# Mutating a minibinder against a CgmR-like TetR domain

The target is a TetR transcriptional regulator CgmR-like C-terminal domain-containing protein from an unclassified Micromonospora.

Target sequence: MYHFRTKEALMVALVDEVVDGWERELTGRLHVPLSEAPQDRLRSYLDWSLSGTFDVADLVMLTDPRLRDRLTARWAERLGPWLEIPDALPSAMRGRLTSVRLIADGAWFADATGTFPLSPDERARVREVADRLLGH

Starting binder: MARKRITPRLREAAEAAVRWARGDLAGDELFELIEEFLEENSDRETTRVIAKIVIDPEYAEEFVRRHRRR

Modelled complex:
């Protein structure tokens, strides 16, 4: 019992440290109140996800199969205020924002895993597609 | 300047993580050492190295080998 809880507590602390870094970067990119601006906060997430600064540390919640569900739930809980899309938005807008979030997740995941990492030209093209989805 | 000095504490953390991954160290010993380390050394680069040491035994082994001579 003690040893199991100690490992879980350690891994949760590491997830929290990594997410603290993500939140710092996201906050620095957002210029409006978080709760009022789903398009703006998802743009911040996209900008961060395209930054190319990800490595295996950003996969911390995925590395222990026994703890994966717990740690991914913690990650999602911590980033929920940034990433959740309000159910009250029109269906078409929710689809666009969901698409931007998926694009952003694909971008940082590709860089973090080293699988199909994005070139500078590809980042520019992805940004153009996502900007149109956001209505720009 | 980009080359930062490797503290004995960071190498110690990597050695502990390797022993833990091999079953040669109890988890509570590693946990306590890492928490103390993070409280004293909370810069972003160090925090990310600690995360990698804990999650990737091969990274930890390479870190110990690369930063230890006698």
């Amino acid at each position: 019992m003690y040893h199991f809880r100690t490992k879980e507590a350690l891994m949760v602390a590491l997830v929290d440290e990594v997410v603290d870094g993500w939140e710092r970067e996201l906050t620095g990119r957002l210029h409006v109140p978080l709760s009022e601006a789903p398009q703006d906060r998802l743009r911040s997430y996209l900008d961060w996800s395209l930054s190319g600064t990800f490595d295996v540390a950003d996969l911390v919640m995925l590395t222990d199969p026994r703890l994966r569900d717990r740690l991914t739930a913690r990650w999602a809980e911590r980033l929920g205020p940034w990433l959740e899309i309000p159910d009250a938005l029109p269906s078409a807008m929710r689809g666009r924002l969901t698409s931007v979030r998926l694009i952003a997740d694909g971008a940082w995941f590709a860089d973090a895993t080293g699988t199909f990492p994005l070139s500078p030209d590809e980042r520019a093209r992805v940004r153009e597609v996502a900007d149109r989805l956001l209505g720009h | 300047m980009a080359r930062k000095r490797i503290t004995p504490r960071l190498r110690e953390a990597a050695e502990a993580a390797v022993r833990w991954a091999r079953g040669d160290l109890a988890g509570d010993e590693l946990f306590e050492l890492i928490e103390e380390f993070l409280e004293e050394n909370s810069d972003r680069e160090t925090t990310r190295v600690i995360a990698k040491i804990v999650i990737d035994p091969e990274y930890a082994e390479e870190f110990v080998r690369r930063h230890r001579r006698r």

All structures and outcomes here are computed predictions, and none has been tested at the bench.

## A26T

The starting binder is our first reference, the best design so far. Its A26 sits in a loop and has no lasting contact with the target. Does A26T strengthen binding?

Prediction: No, binding gets weaker.

The model cannot place this design on the target with confidence. Contacts don't explain the loss, though branched threonine may suit the loop poorly.

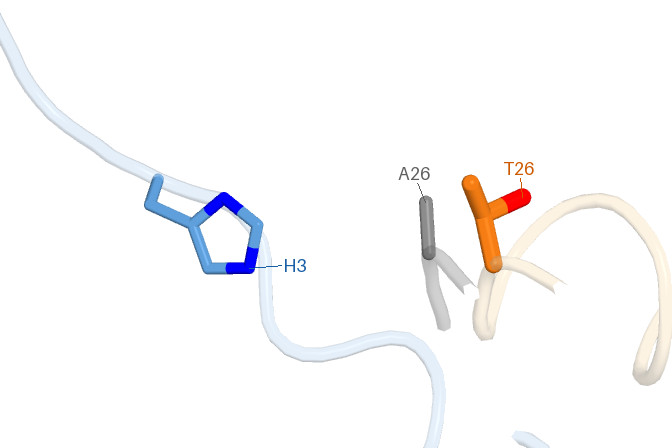
A26T near target H3, with the old side chain in gray, the new one in orange and target residues in blue. Dashes in these pictures mark polar contacts in a single prediction; the text follows the consensus of the predictions, so the two can differ.

## T47V

T47, in the binder's third helix, rests against target E17. Is binding enhanced by the T47V variant?

Prediction: No, it is essentially unaltered.

Valine keeps the E17 contact and adds target V18. It has nearly the shape of threonine, so the result suggests that the hydroxyl matters little here. The reference keeps T47.

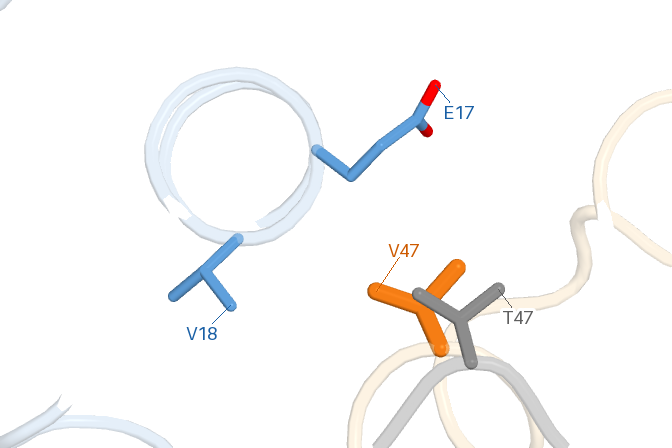
T47V with target E17 and V18.

## G27A

Binder G27 lies in the second helix, with no consistent target contact. Is G27A an upgrade?

Prediction: Yes, an upgrade.

A27 has no consistent contact in this design either, but binder E35 now touches target H3 and hydrogen bonds to the backbone of target F4. Alanine favors a helix more than glycine does, so it may steady this part of the binder. G27A joins the reference.

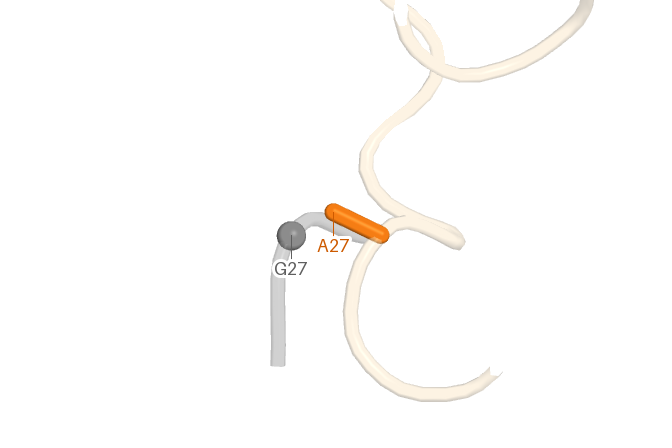
G27A, with the old binder laid onto the new pose and no target residue near enough to draw.

## R48K

R48, in the binder's third helix, forms salt bridges with target D55 and D58 and leans on target A57. How would R48K change the interaction?

Prediction: It would strengthen it.

Lysine keeps the D55 bridge and the A57 contact, and hydrogen bonds to the backbone of target T53. Binder R44 now pairs with D58 and also bonds to the T53 backbone. Binder T47 gains target V18, while binder I55 loses target V56 and V60. The smaller cation may let positions 44 and 48 share this acidic patch better. R48K is carried forward.

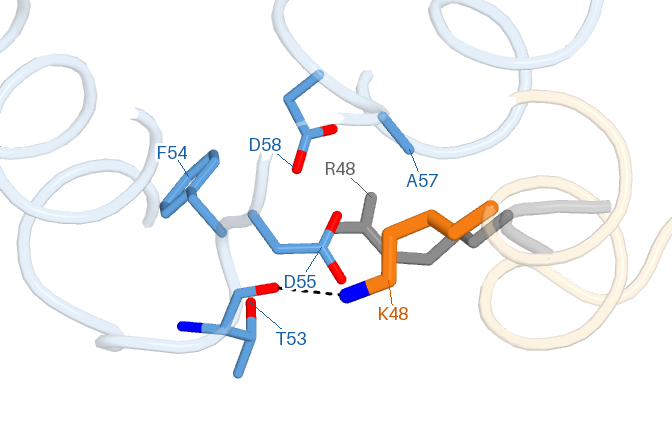
R48K with target T53, F54, D55, A57 and D58.

## K48E

Binder K48 now engages the target's T53 backbone, D55 and A57. Will K48E let the binder engage the target more strongly?

Prediction: No, far less strongly.

No reliable binding arrangement emerges. Glutamate cannot replace either the salt bridge or the side-chain hydrogen bond, and the target's D55 and D58 probably repel it.

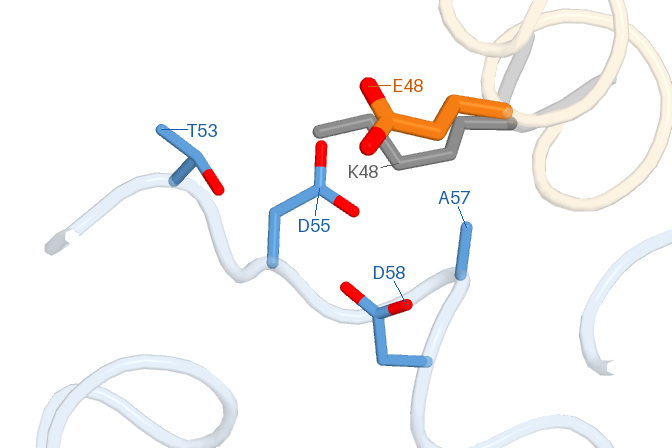
K48E with target T53, D55, A57 and D58.

## R44K

Binder R44, also in the third helix, lies against target W48, hydrogen bonds to the target's T53 backbone and pairs with its D58. Does R44K strengthen binding?

Prediction: No, binding gets much weaker.

The charge is preserved, yet the model finds no convincing complex. Arginine's flat guanidinium group can donate hydrogen bonds in several directions while lying against an aromatic ring. Shorter lysine probably cannot serve all three partners.

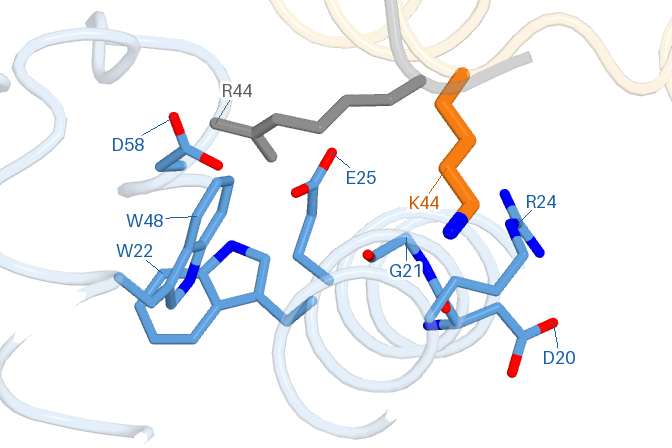
R44K laid onto the earlier design's pose, with target residues including W22, R24, W48 and D58.

## R44I

This mutation puts a branched hydrophobic side chain in place of binder R44, the partner of target W48, T53 and D58. Is binding enhanced by the R44I variant?

Prediction: No, it is greatly diminished.

The binder's placement is again uncertain. Isoleucine offers neither a charge nor a side-chain hydrogen bond, and nonpolar surface alone appears to be no substitute.

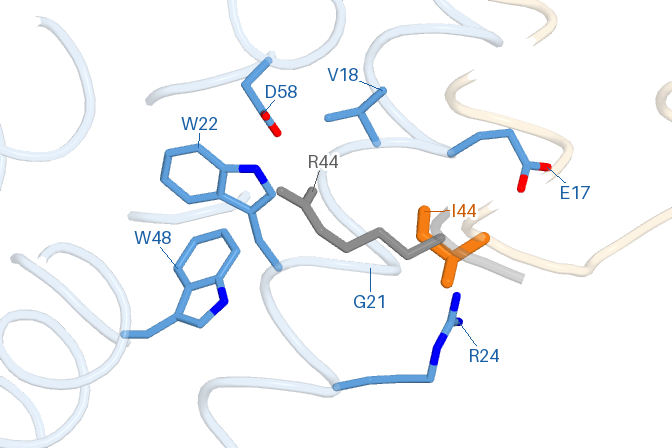
R44I with target residues including V18, W22, W48 and D58.

## I55N

Binder I55, farther along the third helix, touches target T63. Is I55N an upgrade?

Prediction: No, a major downgrade.

The model cannot settle on a bound position. Asparagine is a poor helix former, and it brings a polar amide near the target's nonpolar V56 and V60. Either could contribute.

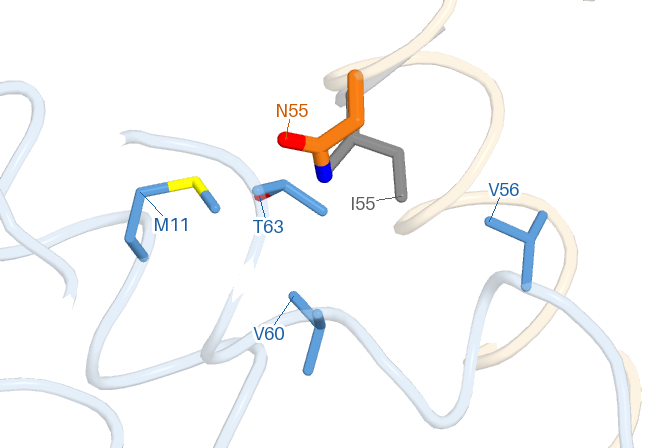
I55N laid onto the earlier design's pose, with target M11, V56, V60 and T63.

## E35M and K52I

In the reference, second-helix E35 contacts target Y2 and F4. Third-helix K52 forms a salt bridge with target D55 and lies along target V56 and A57. How would E35M and K52I together change the interaction?

Prediction: They would weaken it severely.

The design yields no trustworthy complex. Losing a bridge to D55 is a plausible cause, but neither mutation is tested alone, so the blame cannot be assigned.

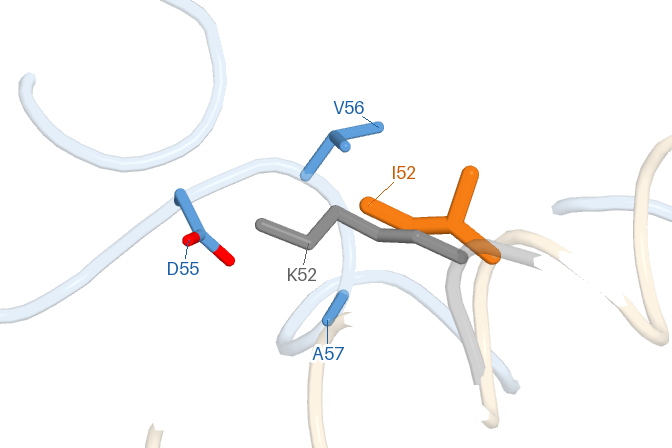
K52I with target D55, V56 and A57.

## E39K

E39, in the binder's second helix, touches target M1. Will E39K let the binder engage the target more strongly?

Prediction: No, about as strongly.

Lysine makes no persistent target contact. Since both the charge reversal and the loss of M1 are tolerated, this position is probably peripheral. The reference keeps E39.

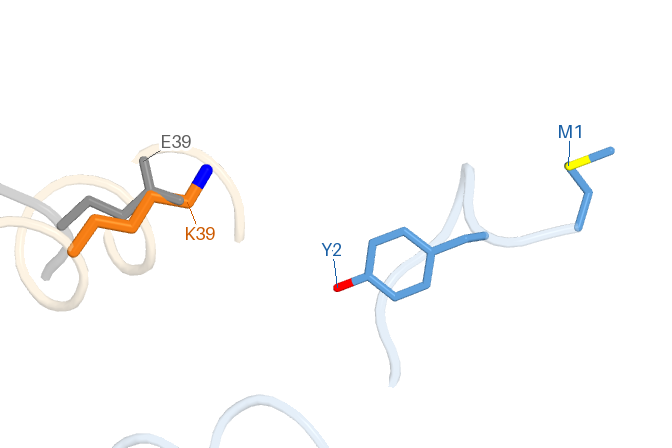
E39K with target M1 and Y2.

## A51P

A51, within the binder's third helix, only grazes target L14 and A57. Does A51P strengthen binding?

Prediction: No, binding gets much weaker.

Proline contacts target V18 and A57. Binder K48 gains a bridge to target D58, and binder I55 regains target V56. However, binder R44 loses its hydrogen bond to target T53, binder T47 leaves V18, and K48 no longer lies against target D55. Proline lacks the backbone NH that a helix needs, so it probably distorts the segment carrying these residues.

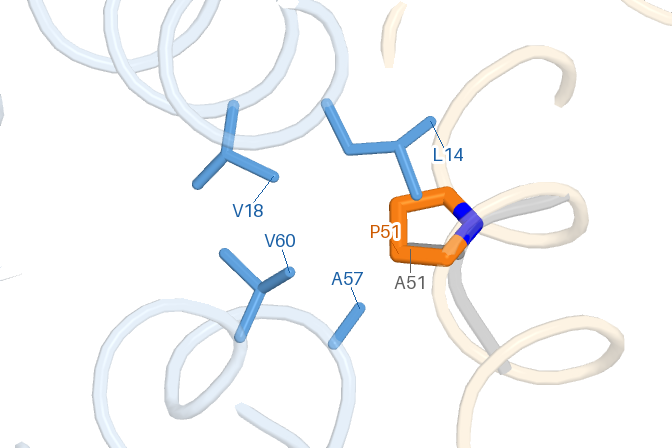
A51P with target L14, V18, A57 and V60.

## L38Q and R44D

L38, in the binder's second helix, contacts target Y2, F4 and E17, while binder R44 holds target W48, T53 and D58. Is binding enhanced by the variant with L38Q and R44D?

Prediction: No, it is sharply diminished.

The model gives no dependable docking. Aspartate puts a negative charge near D58, and the earlier R44 mutations suggest that losing arginine could be enough. The effect of L38Q cannot be separated out.

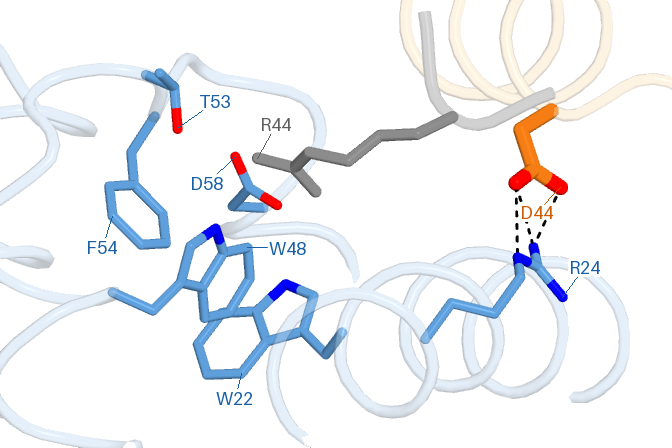
R44D with target residues including W48, T53, F54 and D58.

## A51V

Binder A51 still makes only glancing contact with target L14 and A57. Is A51V an upgrade?

Prediction: Yes, an upgrade.

Valine sits against target L14, A57 and V60. Its extra methyl groups likely fill nonpolar space that alanine leaves open, and unlike proline it preserves the helix's backbone hydrogen bonding. A51V enters the reference.

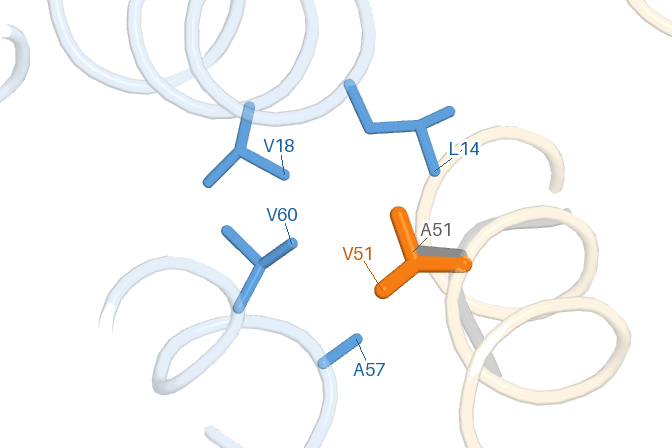
A51V with target L14, V18, A57 and V60.

## W20Y and I55A

W20, in the binder's first helix, rests on target K7, and binder I55 touches target T63. How would W20Y and I55A together change the interaction?

Prediction: They likely wouldn't change it.

Tyrosine just brushes K7, while alanine still reaches T63. Position 55 apparently can manage with a small, helix-friendly side chain, although the two mutations could be offsetting each other. Neither is kept.

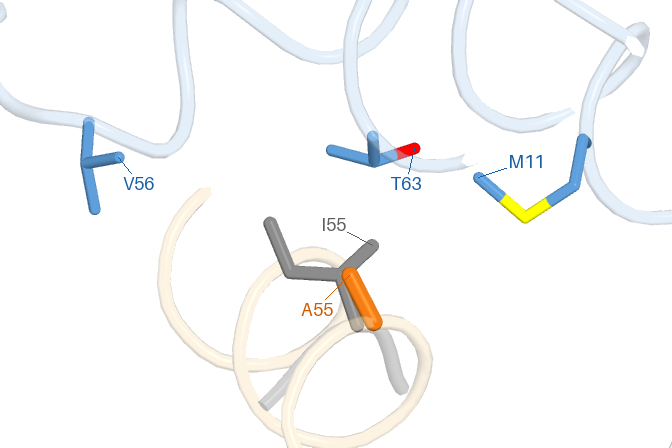
I55A with target M11, V56 and T63.

## L38F and S42Q

Binder L38 now contacts target F4, L14 and E17. Binder S42, in the loop before the third helix, hydrogen bonds through its backbone to target R24. Will L38F and S42Q let the binder engage the target more strongly?

Prediction: Yes, more strongly.

F38 covers target A13, L14 and E17, and Q42 keeps the backbone bond to R24. Binder F31 also gains target A13, and binder K52 settles against target D55. The larger ring may cover the target helix better, but the gain belongs to the pair, as neither mutation is tested alone. Both pass into the reference.

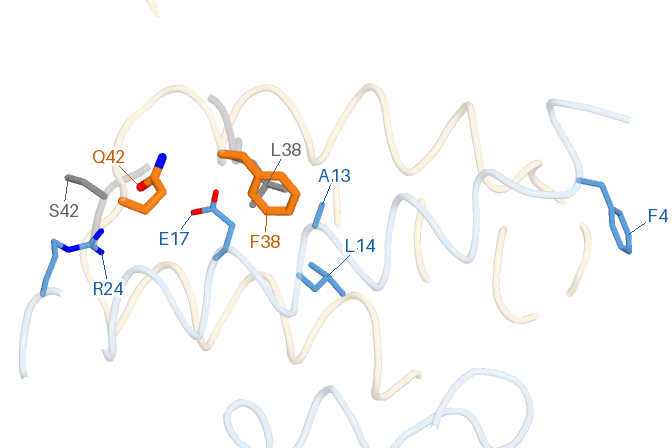
L38F and S42Q with target F4, A13, L14, E17 and R24.

## W20Y

Here W20Y is made alone on the updated reference, where binder W20 still rests on target K7. Does W20Y strengthen binding?

Prediction: No, binding gets weaker.

Tyrosine contacts target L10 instead, and binder F38 loses target A13. Tryptophan's broader ring may be a better platform for the K7 side chain. The earlier neutral result included I55A and used a different reference, so the cost may depend on context.

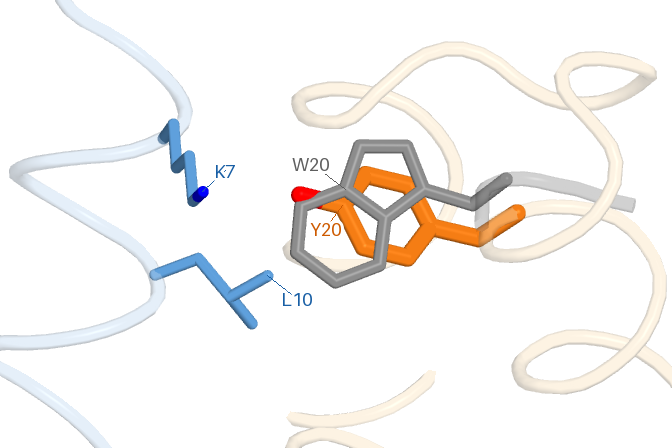
W20Y with target K7 and L10.

## V54Y

V54, in the binder's third helix, nestles against target L14. Is binding enhanced by the V54Y variant?

Prediction: No, it is greatly diminished.

Tyrosine still touches L14, but binder F31 loses target A13 and binder K52 no longer lies against target D55. The ring is probably too bulky for this spot and shifts the binder's seating.

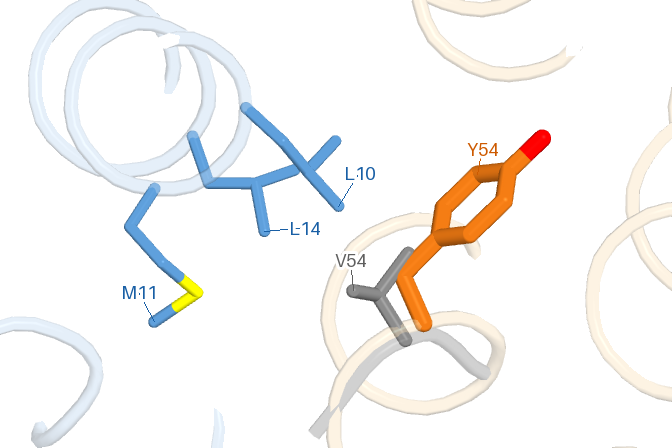
V54Y with target L10, M11 and L14.

## K48R

Binder K48 bonds to the target's T53 backbone, pairs with its D55 and touches its A57. Is K48R, a return to the starting residue, an upgrade?

Prediction: No, a downgrade.

Arginine makes the same contacts, while binder F31 loses target A13. The local contacts don't explain the difference, but the result agrees with the earlier preference for lysine.

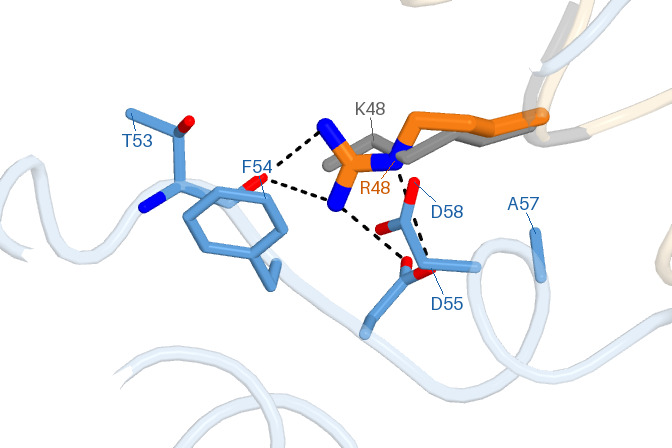
K48R with target T53, F54, D55, A57 and D58.

## The best design

The best design combines G27A, L38F, S42Q, R48K and A51V. It is predicted to bind far better than the starting binder, and the model is confident in its interface.

Final binder: MARKRITPRLREAAEAAVRWARGDLAADELFELIEEFFEENQDRETTKVIVKIVIDPEYAEEFVRRHRRR

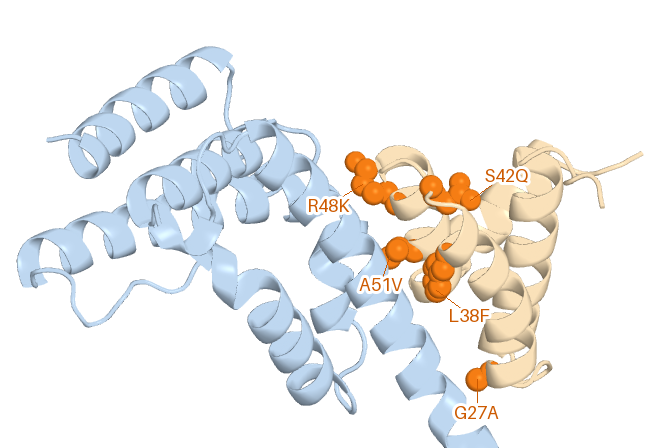
The final complex, with the target in pale blue, the binder in pale orange and the side chains that differ from the start as orange spheres.

## What this target wants from a binder

The predictions favor positive side chains facing the target's D55 and D58, each suited to its position. Binder position 44 favors arginine, which reaches target W48, T53 and D58 at once. Position 48 favors lysine over arginine, and binder K52 supplies another bridge to D55.

They also favor well-sized nonpolar side chains along the target's L10, A13, L14 and V60. Valine suits binder positions 51 and 54, and tryptophan at 20 supports target K7. The binder's L30, F31, I34 and F38 cover the stretch from target A9 to E17, though F38 is tested only alongside Q42 and the other three are never varied. Alanine is preferred to glycine at binder position 27, which touches target T6 and K7 in the final complex.

Binder positions 39 and 47 tolerate the swaps tried, and 55 may accept alanine. The predictions argue against replacing binder R44, and against glutamate at 48, proline at 51, tyrosine at 54, asparagine at 55 or threonine at 26.